# Nanobody variants against a DUF7793 domain-containing protein

Target, a DUF7793 domain-containing protein: MDYDYENKYAGYKLRDRILYITFKKSLNITYDVARKLVQDRLRFQSFSNFDVICDISDVKSIQSEARTYLSTYGSNLLANVALVSTNATVYTMALFYIRINNPKAPTRLFKSINEAIDYIKSIKKL

Starting nanobody, numbered sequentially: QWQLVESGGGLVQAGGSLRLSCTASGFTFSINIMGWYRQTAGNEREWVALISSGRIKMYADSVKGRFTISRDNAKNTVYLQMNSLKPEDTAVYYCTADRRTGGYGGYYRYWGQGTPVTVSS

Backbone model:
């Protein structure tokens, strides 16, 4: 996977005005990890607003404080968010996140990156 | 003509146990997530536990280790075993069920009428 920016936790790529984020294998998302992910995202975005495709397939766990942060302050400068998981357990955890934390940015969940791309393209024509 | 019917609430002393149940009936569609929320006077409903049809579970931090959610998919029934109850657990407990819509991954969440639980000191 070619990234434009990479830290310990994720790779970031901007392509066709879509921000792609891929989490590293077996990532445990603590509050501090969530803060770093968002700080680097905001700098990478140059503080511009983007639609996001985020591959969360390899996330292992997420703390409640991290969910609260990501759904509130951590949603800044996200227009529409497409979460992608090919892992059934991670997919269900993400569904719980959406239901419990009601993220500030509109968020949809997909089982494949192609479905997420199709969704984002469909809303950009508006 | 669907219903979510809760039962098992009541008055219990601190340290005690209760088992809540909730049966979904009259649904013509599959239910992928069931669970429990609770509400104290003057506050918003807070989630307690969710369980998927594949029995993946998530608990609020305040109840981990004390509460256990389980599910009987054939009966569309969800259970909440509440052990080591504290006065802070006093609330009206609401059963929830999620229906998938056919569109862009949307869901309708259905709520029961609630079952009161009072934990006395």

All structures and effects on binding described here are computed predictions, and none has been measured.

## CDR3 and CDR2 along the target helix

Step 1 makes R109K in the binder's CDR3, where the arginine lies against target R99 despite their shared positive charge. As a variant of the starting design, R109K is predicted to be a far weaker binder. The model cannot place it reliably on the target, and the start remains the incumbent, or best design so far. Lysine keeps the charge, so arginine's reach or its flat guanidinium group may be what matters.

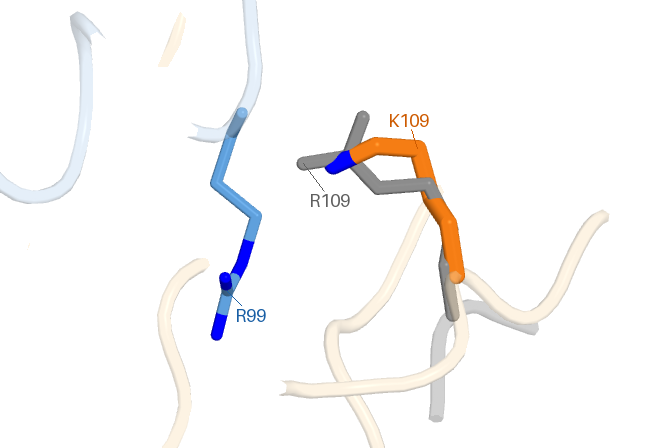
R109K laid onto the incumbent's pose beside target R99, with the old side chain in gray, the new one in orange and the target in blue. Only one of the repeated predictions is pictured each time, with dashes for its possible hydrogen bonds; only those that persist from model to model count as bonds in the text.

Step 2 makes S52L in CDR2, replacing a serine that only grazes target T92 and F96. With this mutation, the complex is predicted to form far less readily. No dependable pose emerges, possibly because the site has too little room for leucine.

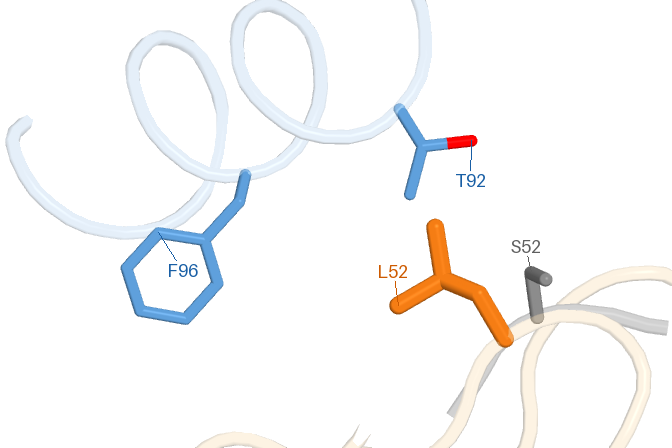
S52L with target T92 and F96.

Step 3 makes I56Y at a CDR2 isoleucine that rests on T89 and T92 of the target helix. When it is introduced into the incumbent, predicted binding declines sharply. The tyrosine's contacts are uncertain, but its ring may be too bulky to sit against the two threonines.

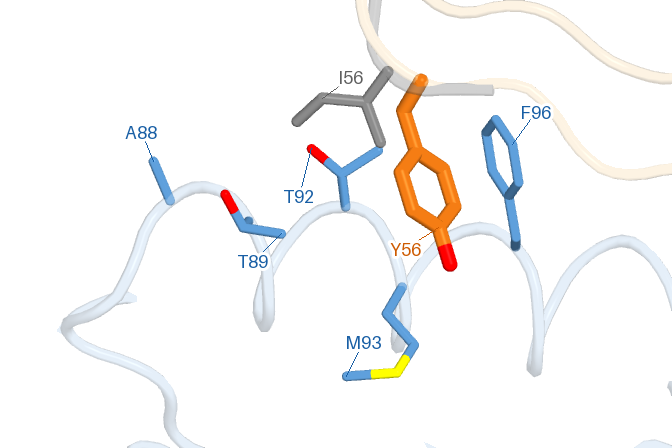
I56Y with target A88, T89, T92, M93 and F96.

Step 4, I56N, exchanges the same isoleucine for a polar residue of similar size. Carrying it, the nanobody is expected to bind more weakly than the incumbent, though the loss is smaller than with tyrosine. The pose is again unresolved. Together, the two variants suggest that this site prefers a side chain that is both compact and nonpolar.

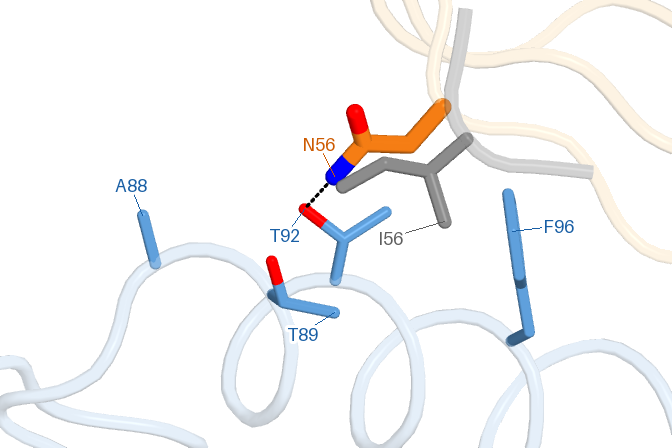
I56N with target A88, T89, T92 and F96.

Step 5 makes I51W at a CDR2 residue in marginal contact with target F96. If this mutation is made, the model predicts much worse binding. It offers no trustworthy pose. This position usually points into a nanobody's core, so tryptophan may distort the base of the loop.

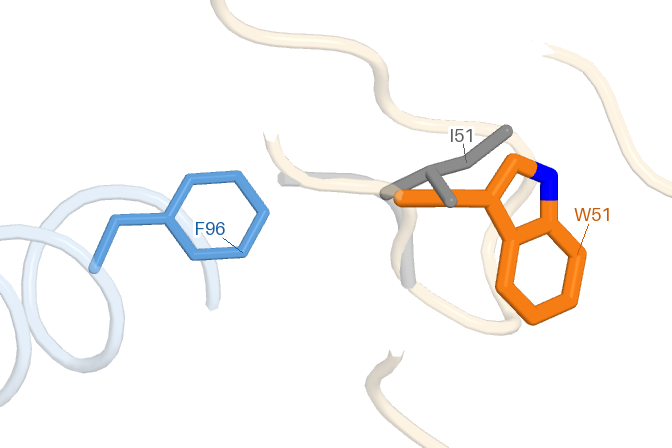
I51W laid onto the incumbent's pose, with target F96.

## The hydrophobic patch and its charged surroundings

Step 6 makes M58I in CDR2, where methionine lies over target F96 and I100. This variant is a stronger predicted binder and becomes the incumbent. Isoleucine touches the same two residues, while binder R100 now sits near the similarly charged target K111. These contacts do not explain the gain, although a stiffer, branched side chain may cover the patch at a lower entropic cost.

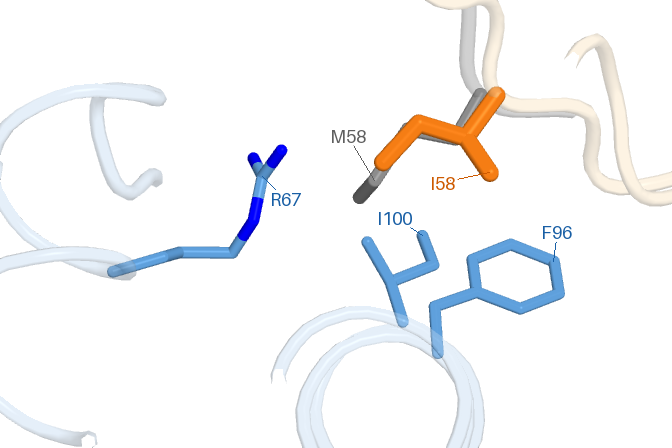
M58I with target R67, F96 and I100.

Step 7 combines L50D in CDR2 with Y107T in CDR3. In the incumbent, the leucine contacts target F96 and I100, and the tyrosine contacts target L95 and R99. Upon the double mutation, the modelled complex forms far less readily. No reliable pose is found. Burying a carboxylate against nonpolar residues and removing an aromatic ring could each be costly, and this step cannot separate them.

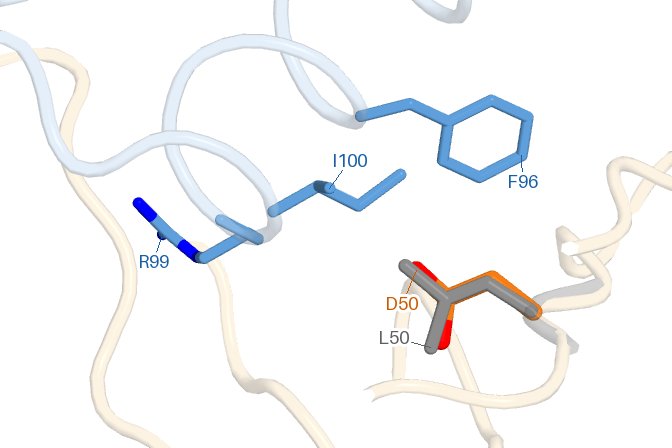
L50D laid onto the incumbent's pose, with target F96, R99 and I100.

Step 8 makes R100S in CDR3, removing an arginine that hydrogen-bonds to target Y91 and lies close to target K111. When serine is introduced, predicted binding improves, and the mutation is carried forward with M58I. The serine has no persistent target contact. Elsewhere, binder I33 reaches target R99, and binder D61 hydrogen-bonds to target S64 while approaching the like charge of target E65. Relief of repulsion from K111 plausibly outweighs the lost bond to Y91.

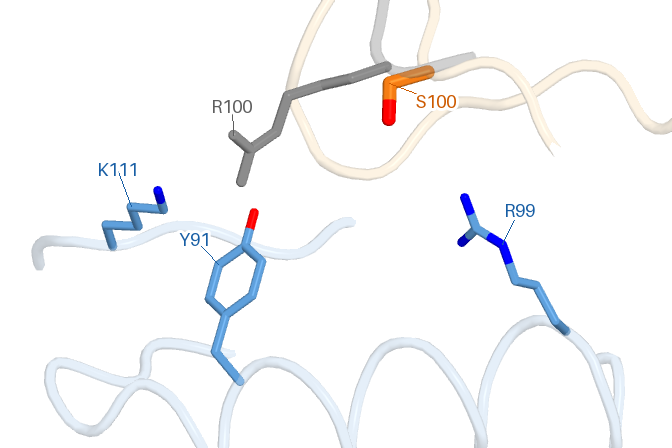
R100S with target Y91, R99 and K111.

## CDR1 and CDR3 around the target arginines

Step 9 pairs N32E in CDR1 with Y108D in CDR3. The asparagine only brushes target R99, and the tyrosine has no consistent partner on the target. Carrying both mutations, the nanobody is predicted to bind more strongly, and it becomes the incumbent.

Binder E32 makes no lasting contact, and D108 just reaches target R99. Binder D98 and Y107 gain packing against target R99 and L95, respectively, while binder I33 loses its packing against target R99 and Y104 its packing against target R108. The added negative charge may complement this basic surface at a distance, but neither mutation can be credited alone.

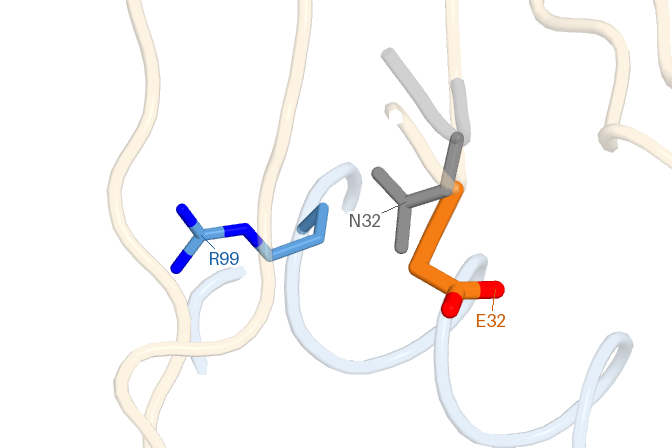
N32E with target R99.

Step 10 combines I33Q in CDR1 with G106R in CDR3. The isoleucine sits against target L95 and F96, and the glycine skims target R108. If both mutations are made, the nanobody is expected to bind worse.

Binder Q33 keeps target F96 and hydrogen-bonds to R99 but leaves L95, and binder R106 brings a positive charge against target R108. Binder E32 gains a salt bridge to target R99, and Y104 a backbone hydrogen bond to target L109. However, binder Y37 loses its bond to the R99 backbone, and Y107 also leaves L95. Lost nonpolar packing and added repulsion may outweigh the new polar contacts.

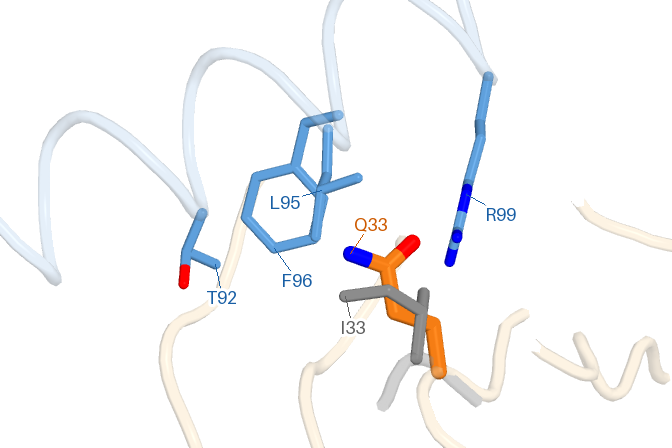
I33Q with target T92, L95, F96 and R99.

## Small residues beside the helix and strand

Step 11 makes S52V, returning to the CDR2 serine at the fringe of target T92 and F96. Relative to the incumbent, this variant is a far weaker predicted binder. As with leucine, its placement is uncertain. Even a modest increase in bulk appears unwelcome, though loss of the hydroxyl could also contribute.

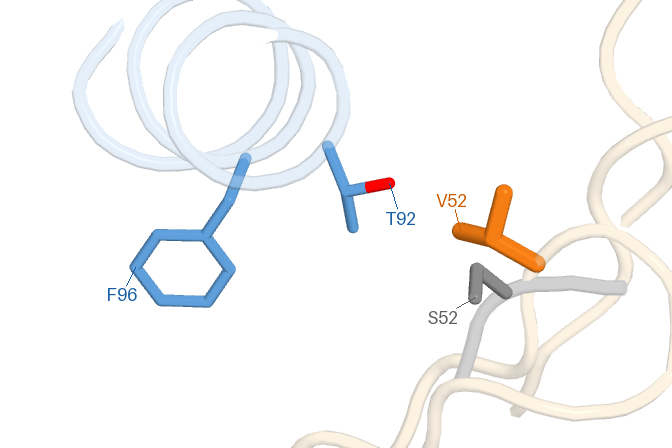
S52V with target T92 and F96.

Step 12 makes G105A in CDR3, where glycine lightly touches the target strand at R108, L109 and F110. Upon this mutation, the complex is predicted to form about as readily, and the incumbent is retained. Alanine makes only a glancing contact with target R108, so the methyl group seems tolerated without adding useful packing.

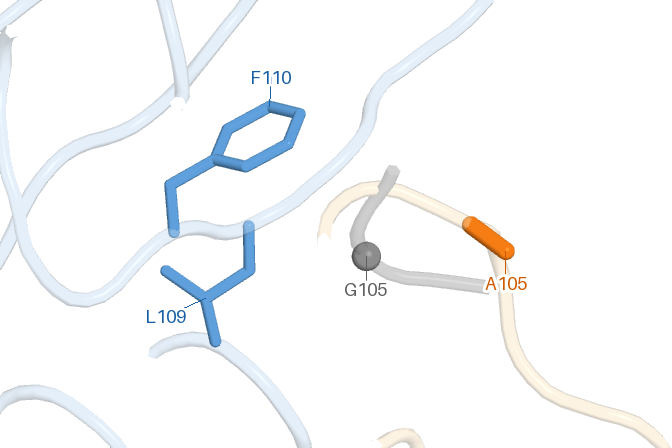
G105A with target L109 and F110.

## The helix face from T92 to I100

Step 13 combines I33E and Y107E. Binder I33 contacts target L95 and F96, while Y107 lies against target L95 and R99 and forms a backbone hydrogen bond with the latter. When the two glutamates are introduced, computed binding declines steeply. The binder shifts, with E33 still against L95 and F96 and E107 lacking a stable contact. Unlike the acids of step 9, these replace side chains that cover nonpolar surface, which may explain the difference.

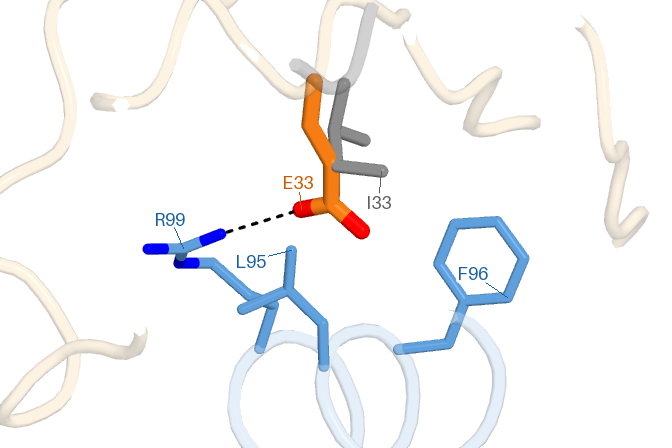
I33E with target L95, F96 and R99.

Step 14 pairs I51F with Y107W. The isoleucine scarcely meets target F96, whereas the tyrosine engages both target L95 and R99. With the two larger side chains, the nanobody is a weaker predicted binder than the incumbent. F51 has no regular target contact, and W107 keeps L95 but loses both the packing and the backbone hydrogen bond at R99. That loss is a plausible cause, although crowding at position 51 may share the responsibility.

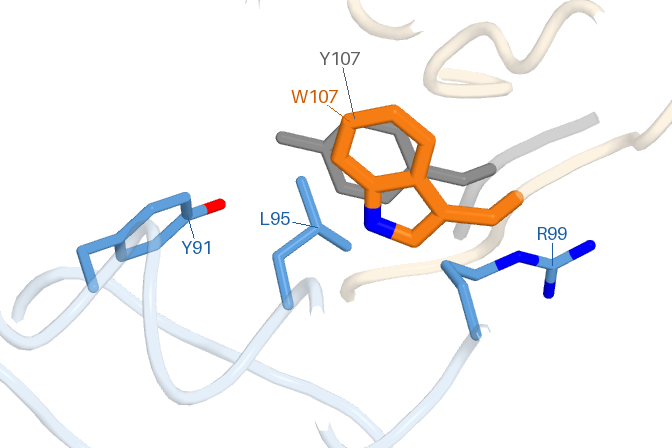
Y107W with target Y91, L95 and R99.

Step 15 makes L50W at the CDR2 leucine that covers target F96 and I100. If this mutation is made, the nanobody is predicted to bind far worse. Tryptophan spans target L95, F96, R99 and I100, but the binder moves. New contacts appear, including a salt bridge from binder E32 to target R99, while binder I33 loses target L95 and F96 and binder Y37 loses its bond to the R99 backbone. The large ring seems to gain its contacts by displacing its neighbours.

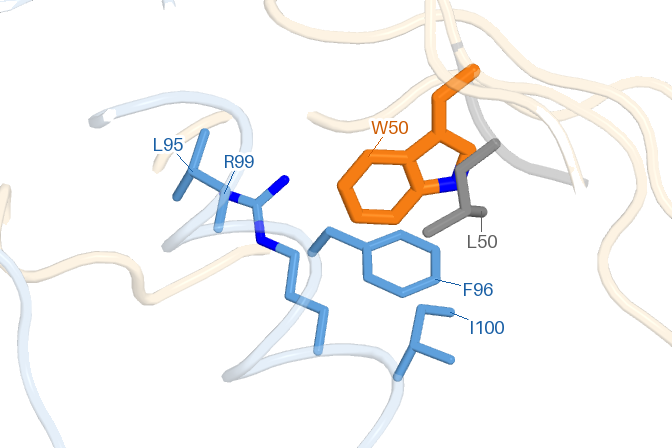
L50W with target L95, F96, R99 and I100.

Step 16 combines S52N and R109E. The serine makes slight contact with target T92 and F96, and the arginine lies along target R99 and hydrogen-bonds to its backbone. This variant of the incumbent is predicted to be a far weaker binder. N52 packs against and hydrogen-bonds to T92, and E109 forms a salt bridge with R99, but the backbone bond is gone and binder Y107 loses target L95. The new pairings apparently do not compensate. Either mutation could be responsible, since single substitutions at both positions are also unfavorable.

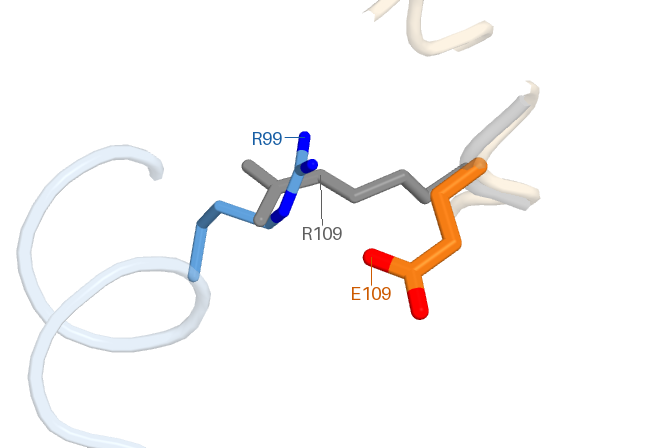
R109E with target R99.

## The interface as a whole

The best design overall carries N32E, M58I, R100S and Y108D. Its predicted binding is far better than that of the start, and its interface is modelled with moderate confidence.

Final nanobody: QWQLVESGGGLVQAGGSLRLSCTASGFTFSIEIMGWYRQTAGNEREWVALISSGRIKIYADSVKGRFTISRDNAKNTVYLQMNSLKPEDTAVYYCTADRSTGGYGGYDRYWGQGTPVTVSS

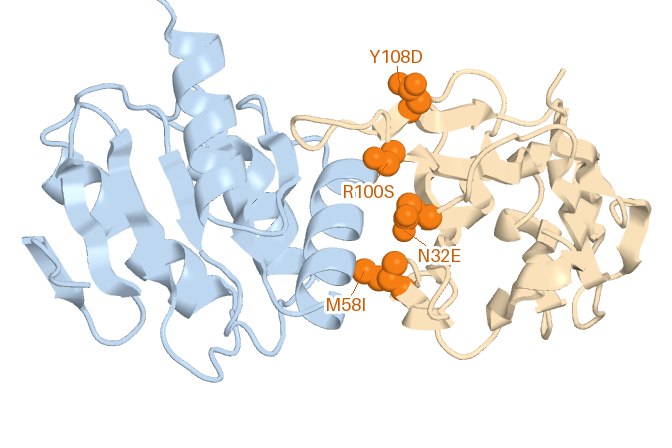
The final complex, with the target in pale blue, the binder in pale orange and the side chains that differ from the start as orange spheres.

The predictions favor medium-sized aliphatic side chains against the target helix: binder I33 on L95 and F96, L50 and I58 on F96 and I100, and I56 on T89, T92 and F96. Target R99 is held by a salt bridge from binder D98, packing from Y107 and R109, and hydrogen bonds to its backbone from Y37 and R109. Binder W47 adds packing against target I100, and Y104 contacts target R108, Y119 and S122. Positions 37, 47, 98 and 104 are never varied, so their roles rest on the modelled structure alone.

The predictions also favor keeping isoleucine at binder position 51, serine at 52, tyrosine at 107 and arginine at 109, with glycine or alanine at 105. A more negative charge is favored at the margins, through serine at 100 and the acidic pair at 32 and 108. The changes to avoid are added bulk at positions 50 to 52 and 56, and polar or charged replacements for the residues that cover the target's nonpolar surface, even where these offer a new hydrogen bond.